A tyrosine, the only one in its chain, sat at the edge of a helical patch where leucine and isoleucine lay among acidic side chains. That patch was the binding site in this run, on a disulfide oxidoreductase from an unclassified Spirochaetota bacterium (the sequence may be a single domain of it). The binder was a nanobody of 121 residues. All structures and binding outcomes here were computed, and none was measured.

Target sequence: MPNNKIHKDMTFGDLLRRFPEAGEILMNYGMHCIGCHIAVTETLAQGARAHGMDDKTIEQMIQDLNALAVN

Starting nanobody: QVQLQESGGGLVQAGGSLRLSCTYSGQIGLGALIGWFRQAPGKERETVATILNINGKIQYADAVKGRFTISRDNAKDTVYLEMNSLKPEDTAVYYCASYLYVSGRLYNPNWGQGTQVTVSS

Predicted complex (target, then binder):
Amino acid sequence: MPNNKIHKDMTFGDLLRRFPEAGEILMNYGMHCIGCHIAVTETLAQGARAHGMDDKTIEQMIQDLNALAVN
Amino acid sequence: QVQLQESGGGLVQAGGSLRLSCTYSGQIGLGALIGWFRQAPGKERETVATILNINGKIQYADAVKGRFTISRDNAKDTVYLEMNSLKPEDTAVYYCASYLYVSGRLYNPNWGQGTQVTVSS
């Protein structure tokens, strides 16, 4: 059952539970969530925008993250 | 789909210099590395130098540190490898590549066709 698609409305908690290695990609985009409890309930779009990312950059990050879901 | 094309290879005397170019078309992902690999006859392909696209972080193989410099020109969609103080052991086919690297694994790799570098003694 294909349940691994990653999208901008997914929360960081769900993302990192399903794909622990996603943190490396998030760090490349400047998103540090070490010990951060507010990131768990935020959506990827919310957190990315809070870090100053525009919609095009968010879309690119989601595409990179989805590489994890294919493999 | 990213297409990569290397150029600038050739024959050079030991101690000499060459500059390789890698021109790419299409969009390289912001989280991807772009860089250079090489493969000598009878040997495995090895990483030479890489740039992380989003922040420009550079890494070099130990064998080339201080002699090779990777750089890029975003206006020309081109990555360069400046090779100085060349040695016969630098003889190889040099490949340009783009890929996402996470936890020791390559994702979505794109490879150029390669350019031959031959260093004579």

Residues are numbered sequentially along each chain, without an antibody numbering scheme. In the starting model, the nanobody's CDR1 loop laid Leu30 against the target's Tyr29, Thr57 and Gln60, while the backbone of Gly31 hydrogen-bonded to Tyr29 and Asp64. From CDR2, Leu52 rested on the target's Asn28 and Ile54 on Tyr29. In CDR3, Leu100 met the target's Asp64, Val102 lay against Glu21, Glu24, Ile25 and Leu68, Ser103 hydrogen-bonded to Glu24, and Tyr107 covered Ala67 and Leu68. This design was the current lead at the outset, and all the changes below were made in the nanobody.

The first round combined Leu33Tyr with Tyr107Arg, and the binder was predicted to bind about as well as before. Arg107 gave up the tyrosine's contact with the target's Ala67, kept Leu68 and formed a salt bridge with Glu21. Tyr33 grazed the target's Asn28, where leucine had made no steady contact. Elsewhere, the binder's Gly31, Leu100 and Ser103 reached Asn28, Leu68 and Glu21 respectively, while Val102 left Glu24. Gains and losses may have cancelled, and neither change was kept.

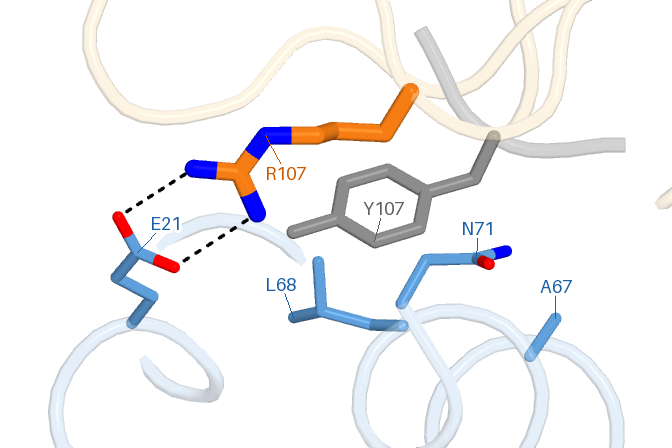
Tyr107Arg beside the target's Glu21, Ala67, Leu68 and Asn71, with the old side chain gray, the new one orange and target residues blue. Each close-up shows one of several predicted models, with close polar atoms joined by dashes; a bond that most other predictions lack is treated as absent in the text.

Leu30Asn and Tyr107Asn were evaluated next, and the computed call was unfavorable. Leu30 had lain on the target's Tyr29, and Tyr107 on Ala67 and Leu68. The variant could not be placed reliably on the target, so its contacts were unknown, but small polar amides plausibly covered those surfaces poorly. The current lead stayed.

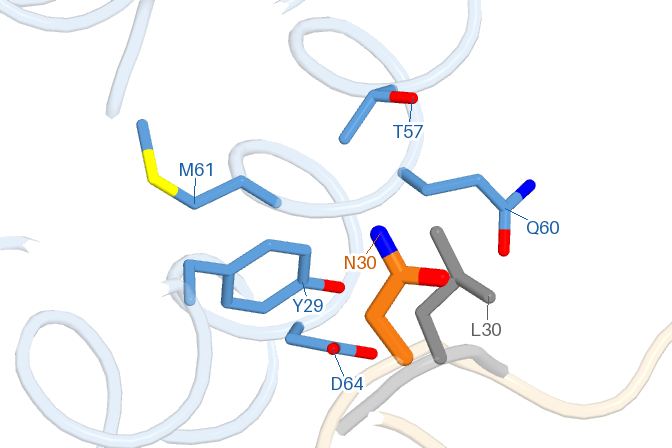
Leu30Asn, laid onto the earlier pose, near the target's Tyr29, Thr57 and Gln60.

With Gly31Arg and Leu52Val present, the binder's hold was expected to loosen, and the pair was dropped. No dependable model of the complex emerged. Gly31 had brought its backbone up to the target's Tyr29 and Asp64, an approach that may leave little room for a side chain. The shorter Val52 may also have fallen short of the target's Asn28.

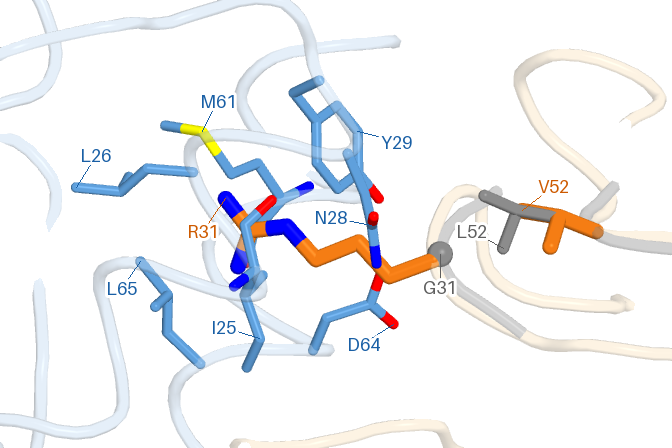
Gly31Arg and Leu52Val, laid onto the earlier pose, near the target's Asn28, Tyr29 and Asp64.

When Leu30Phe and Tyr107Met were introduced, the modelled complex was weaker, and both were discarded. The new side chains were hydrophobic, yet the binding position became uncertain. Shape may have mattered as much as greasiness, whether where Leu30 had fitted against the target's Tyr29, Thr57 and Gln60 or where the Tyr107 ring had covered Ala67 and Leu68.

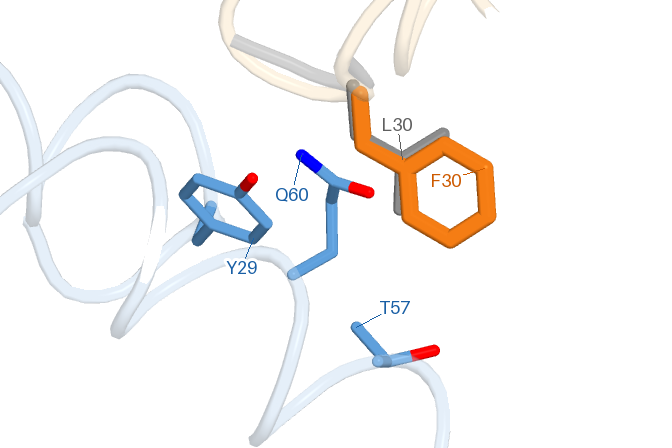
Leu30Phe with the target's Tyr29, Thr57 and Gln60.

Ile28Pro with Leu30Gln made the binder bind worse in the prediction, leaving the current lead in place. Ile28 had no steady contact to lose, though proline could have reshaped CDR1. Glutamine put a polar tip where leucine had met the ring of the target's Tyr29. With no trustworthy pose, neither explanation could be checked.

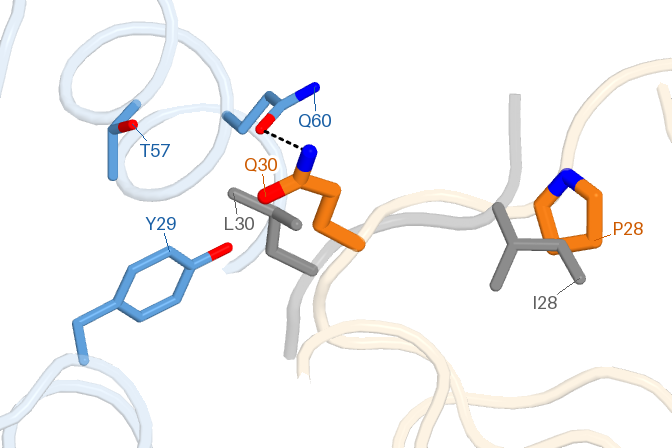
Leu30Gln and Ile28Pro with the target's Tyr29, Thr57 and Gln60.

For Gly29Glu and Ile54Val, the predicted effect on binding was unfavorable, and neither was retained. The binder's Gly29 had only brushed the target's Gln60 and Asp64, so a glutamate there might have been repelled by the aspartate. Valine trimmed a carbon from the side chain resting on the target's Tyr29. These were inferences from the old contacts, since the variant found no convincing pose.

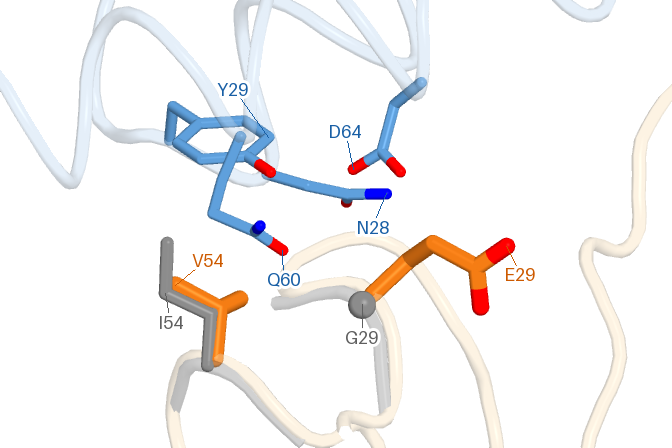
Ile54Val and Gly29Glu, laid onto the earlier pose, near the target's Asn28, Tyr29, Gln60 and Asp64.

Once Leu100Arg and Tyr107Ile were in place, the computed hold loosened, so the current lead stood. Leu100 had touched the target's Asp64, which might seem to invite an arginine, but the hydrophobic Ile25 and Leu68 lay close by. Isoleucine also had less reach than the tyrosine that had covered Ala67 and Leu68. The model did not settle on a binding position.

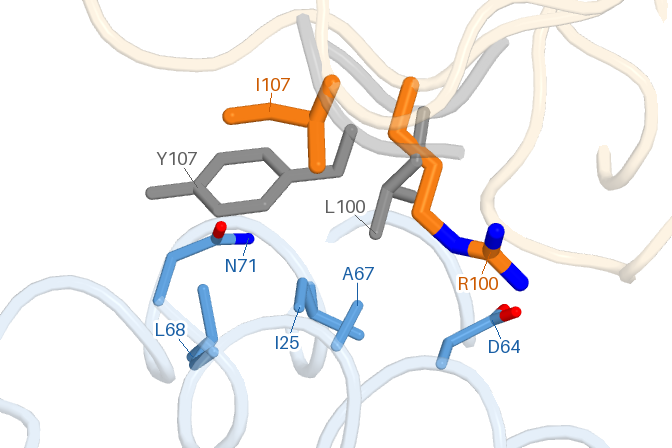
Leu100Arg and Tyr107Ile, laid onto the earlier pose, near the target's Ile25, Asp64, Ala67 and Leu68.

Introducing Val102Tyr and Arg105Asn gave a weaker predicted complex, and the pair was set aside. Val102 had nestled among the target's Glu21, Glu24, Ile25 and Leu68, where tyrosine may have been too large. Arg105 had no steady partner, although losing a positive charge near an acidic surface could also have hurt. No reliable pose was available to decide between these readings.

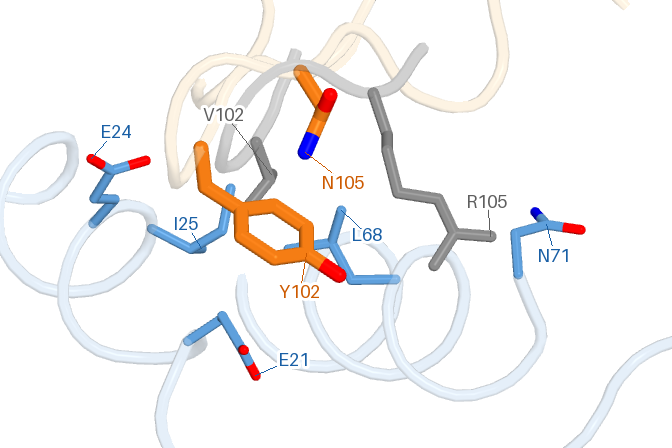
Val102Tyr and Arg105Asn with the target's Glu21, Glu24, Ile25 and Leu68.

Leu100Phe together with Tyr107Arg made the binder bind far better by prediction, and this variant became the current lead. Where leucine had met only the target's Asp64, Phe100 spread across Ile25, Asp64 and Leu68. Arg107 left Ala67, formed a salt bridge with Glu21, and both lay against Leu68 and hydrogen-bonded to its backbone. Arginine suits such a boundary because its stem can cover a hydrophobic residue while its tip pairs with an acid.

New hydrogen bonds also linked the binder's Gly31 to Asn28, Ser103 to Glu21 and Asn108 to the backbone of Ala67, while Leu30 lost Thr57 and Val102 lost Glu24. Arg107 had brought no net gain alongside Tyr33, which suggested that the phenylalanine ring mattered, but neither change was tested alone.

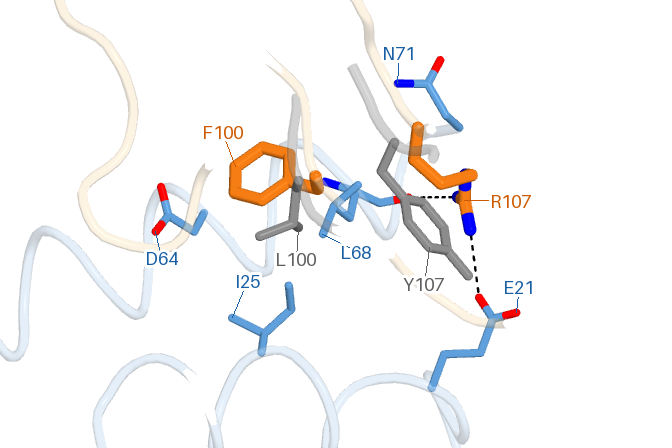
Tyr107Arg and Leu100Phe, with the old binder laid onto the new pose, near the target's Glu21, Ile25, Asp64 and Leu68.

Leu33Thr and Phe100Leu were then assessed, and the computed verdict was strongly unfavorable. Leu33 had made no steady contact, whereas Phe100 had spanned the target's Ile25, Asp64 and Leu68. Losing the ring was the more obvious suspect, though threonine could have disturbed CDR1. The variant could not be placed with confidence and was dropped.

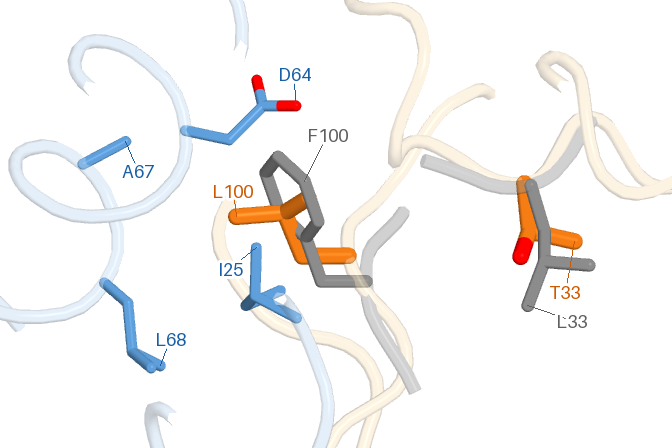
Phe100Leu and Leu33Thr with the target's Ile25, Asp64, Ala67 and Leu68.

Given Gly31Asn and Phe100His, the hold was predicted to loosen sharply, and the current lead remained. Histidine kept a ring, but a smaller and more polar one, probably less suited to the target's Ile25 and Leu68. Asparagine added bulk where the glycine backbone had bonded to Asn28, Tyr29 and Asp64. The resulting pose was too uncertain to read.

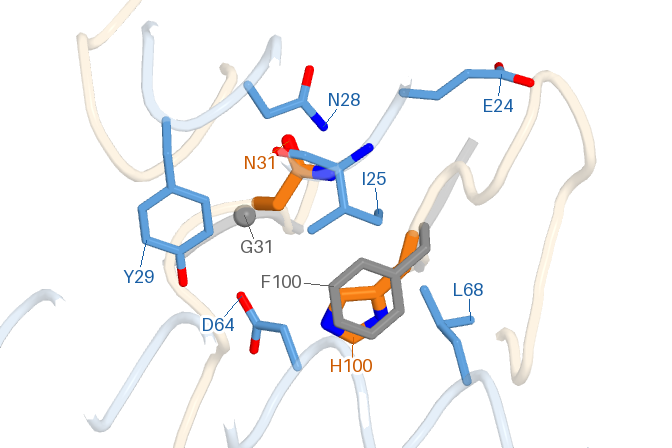
Gly31Asn and Phe100His, laid onto the earlier pose, near the target's Ile25, Asn28, Tyr29, Asp64 and Leu68.

With Phe100Leu and Arg107Met introduced, the modelled complex was much weaker and had no dependable pose. Methionine could mimic the arginine's stem against the target's Leu68 but could not form its salt bridge with Glu21, and leucine offered less surface to Ile25 and Leu68 than phenylalanine. Both changes were discarded.

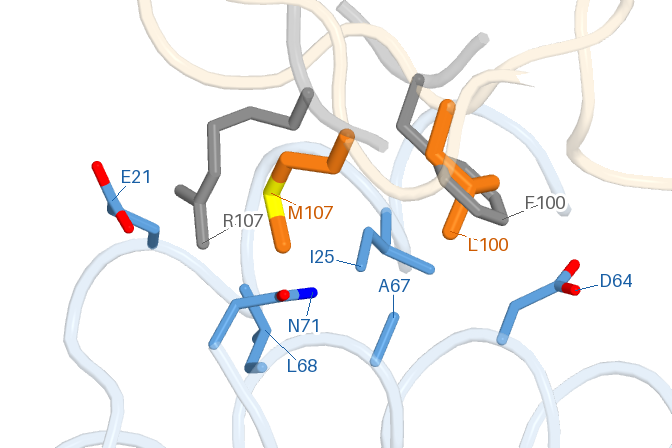
Arg107Met and Phe100Leu with the target's Glu21, Ile25, Asp64 and Leu68.

Ala32His plus Phe100Leu left the binder binding far worse in the calculation, and the pair was rejected. His32 hydrogen-bonded to the target's Asp64, which alanine had only skimmed, and Leu100 touched the same residues as Phe100 had. Val102 gained contact with Glu24 and Leu68, while Asn108 lost its bond to the Ala67 backbone. These contacts did not explain so large a drop, although leucine may have filled the same space less fully.

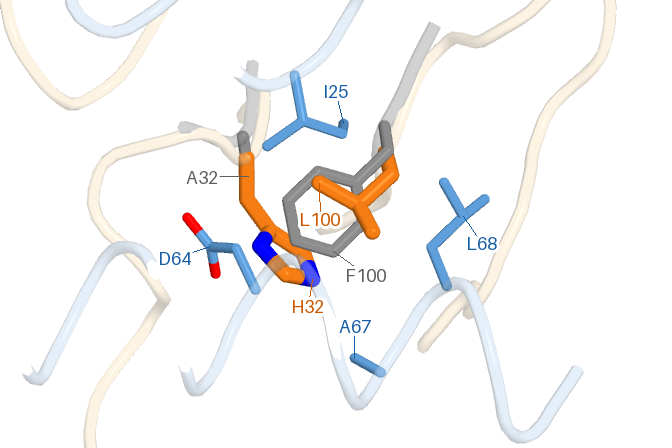
Phe100Leu and Ala32His with the target's Ile25, Asp64, Ala67 and Leu68.

Ile58Thr and Tyr101Lys were evaluated together, and the predicted call was neutral. Position 58 made no steady contact with either side chain, and Lys101, like the tyrosine before it, only grazed the target's Glu24, forming no salt bridge. Val102 slipped off the target's Ile25. Both changed positions appeared peripheral, and the current lead was unchanged.

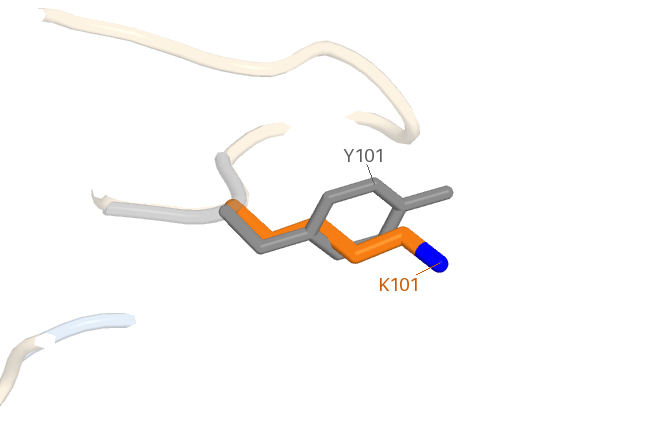
Tyr101Lys, with no target residue close enough to be drawn.

With Gly31Tyr and Ser103Arg present, the expected hold loosened greatly, and neither was kept. Tyrosine probably crowded the close backbone approach to the target's Asn28, Tyr29 and Asp64. Serine had hydrogen-bonded to Glu21 and Glu24, and arginine, despite its complementary charge, may have been too long to take its place. No credible pose was obtained.

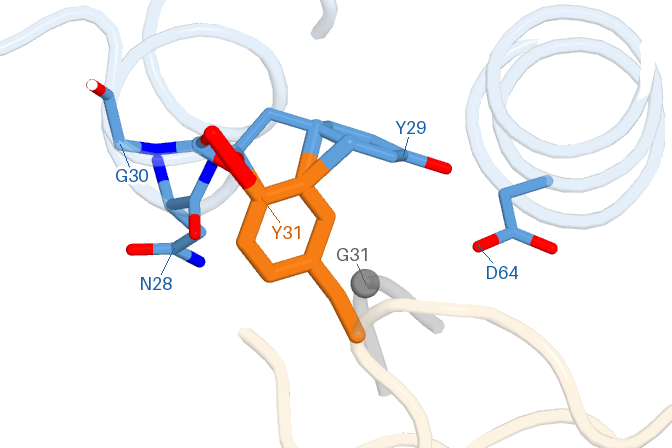
Gly31Tyr with the target's Asn28, Tyr29 and Asp64.

When Leu30Gln and Asn108Tyr were introduced, the predicted complex was far weaker, so the current lead stayed. Leu30 had rested on the target's Tyr29 and Gln60, and Asn108 had hydrogen-bonded to Asn71 and the backbone of Ala67. The pair swapped a hydrophobic contact for an amide and a compact amide for a bulky ring. Either could have caused the loss of a well-defined pose.

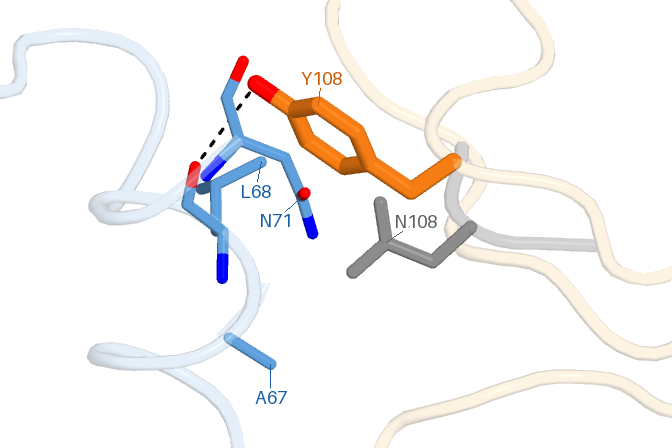
Asn108Tyr with the target's Ala67, Leu68 and Asn71.

Gly31Asn with Ile54Tyr made the binder bind much worse, according to the prediction, and was dropped. The variant had no reliable placement. Both changes added bulk around the target's Tyr29, which had hydrogen-bonded to the Gly31 backbone and supported Ile54, so crowding was a reasonable guess.

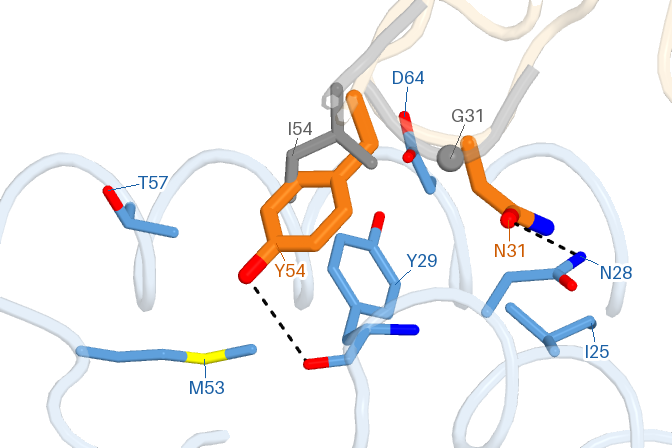
Gly31Asn and Ile54Tyr with the target's Asn28, Tyr29 and Asp64.

Ala32Leu and Leu33Tyr were assessed as a pair, and the computed call was favorable, making this variant the current lead. Leu32 only skimmed the target's Asp64, as alanine had, and Tyr33 made a glancing contact with Asn28. The clearer differences were in CDR3, where Phe100 added the target's Ala67 and Val102 gained Glu24 and Leu68 while leaving Ile25. The larger side chains may have helped indirectly by adjusting how the loops sat, though their separate contributions were unknown.

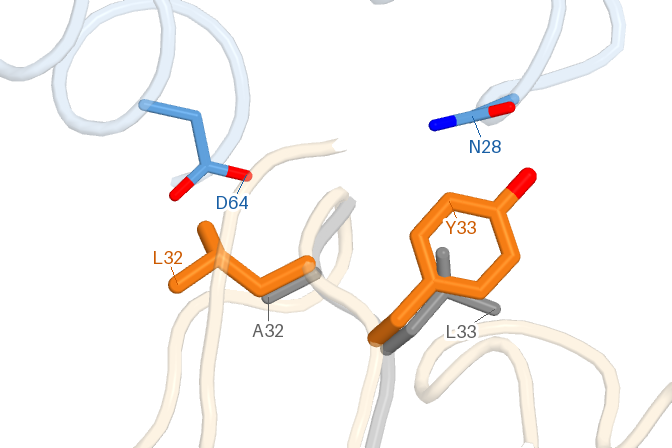
Ala32Leu and Leu33Tyr with the target's Asn28 and Asp64.

That variant was the best of the run, carrying Ala32Leu, Leu33Tyr, Leu100Phe and Tyr107Arg. It was predicted to bind far better than the starting nanobody, with moderate confidence in the modelled interface.

Final nanobody: QVQLQESGGGLVQAGGSLRLSCTYSGQIGLGLYIGWFRQAPGKERETVATILNINGKIQYADAVKGRFTISRDNAKDTVYLEMNSLKPEDTAVYYCASYFYVSGRLRNPNWGQGTQVTVSS

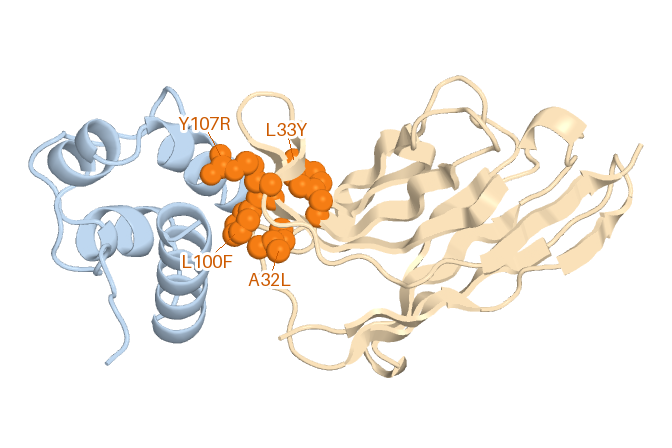
The whole final complex, with the target pale blue, the binder pale orange and the side chains that differ from the start as orange spheres.

Because the changes came in pairs, the lessons for single positions were inferences. In CDR3, the predictions favored a large hydrophobic ring at binder position 100, over the target's Ile25, Asp64, Ala67 and Leu68, together with an arginine at 107 that paired with Glu21 while lying on Leu68. Around these, the preferred designs kept a compact Val102, a small hydrogen-bonding Ser103 at the target's Glu21 and Glu24, and Asn108 at the Ala67 backbone. Near the target's Tyr29 and Asn28, they kept glycine at 31 and aliphatic side chains at 30, 52 and 54, and did best with leucine and tyrosine at 32 and 33.

The predictions went against variants with any side chain tried at 31, an amide or ring at 30, a smaller or polar replacement for Phe100, an uncharged replacement for Arg107, or extra bulk at 102, 103 or 108. Positive charge alone was not enough for this acidic site: it was favored only at 107, where the modelled side chain reached a glutamate and the hydrophobic patch beside it was well covered.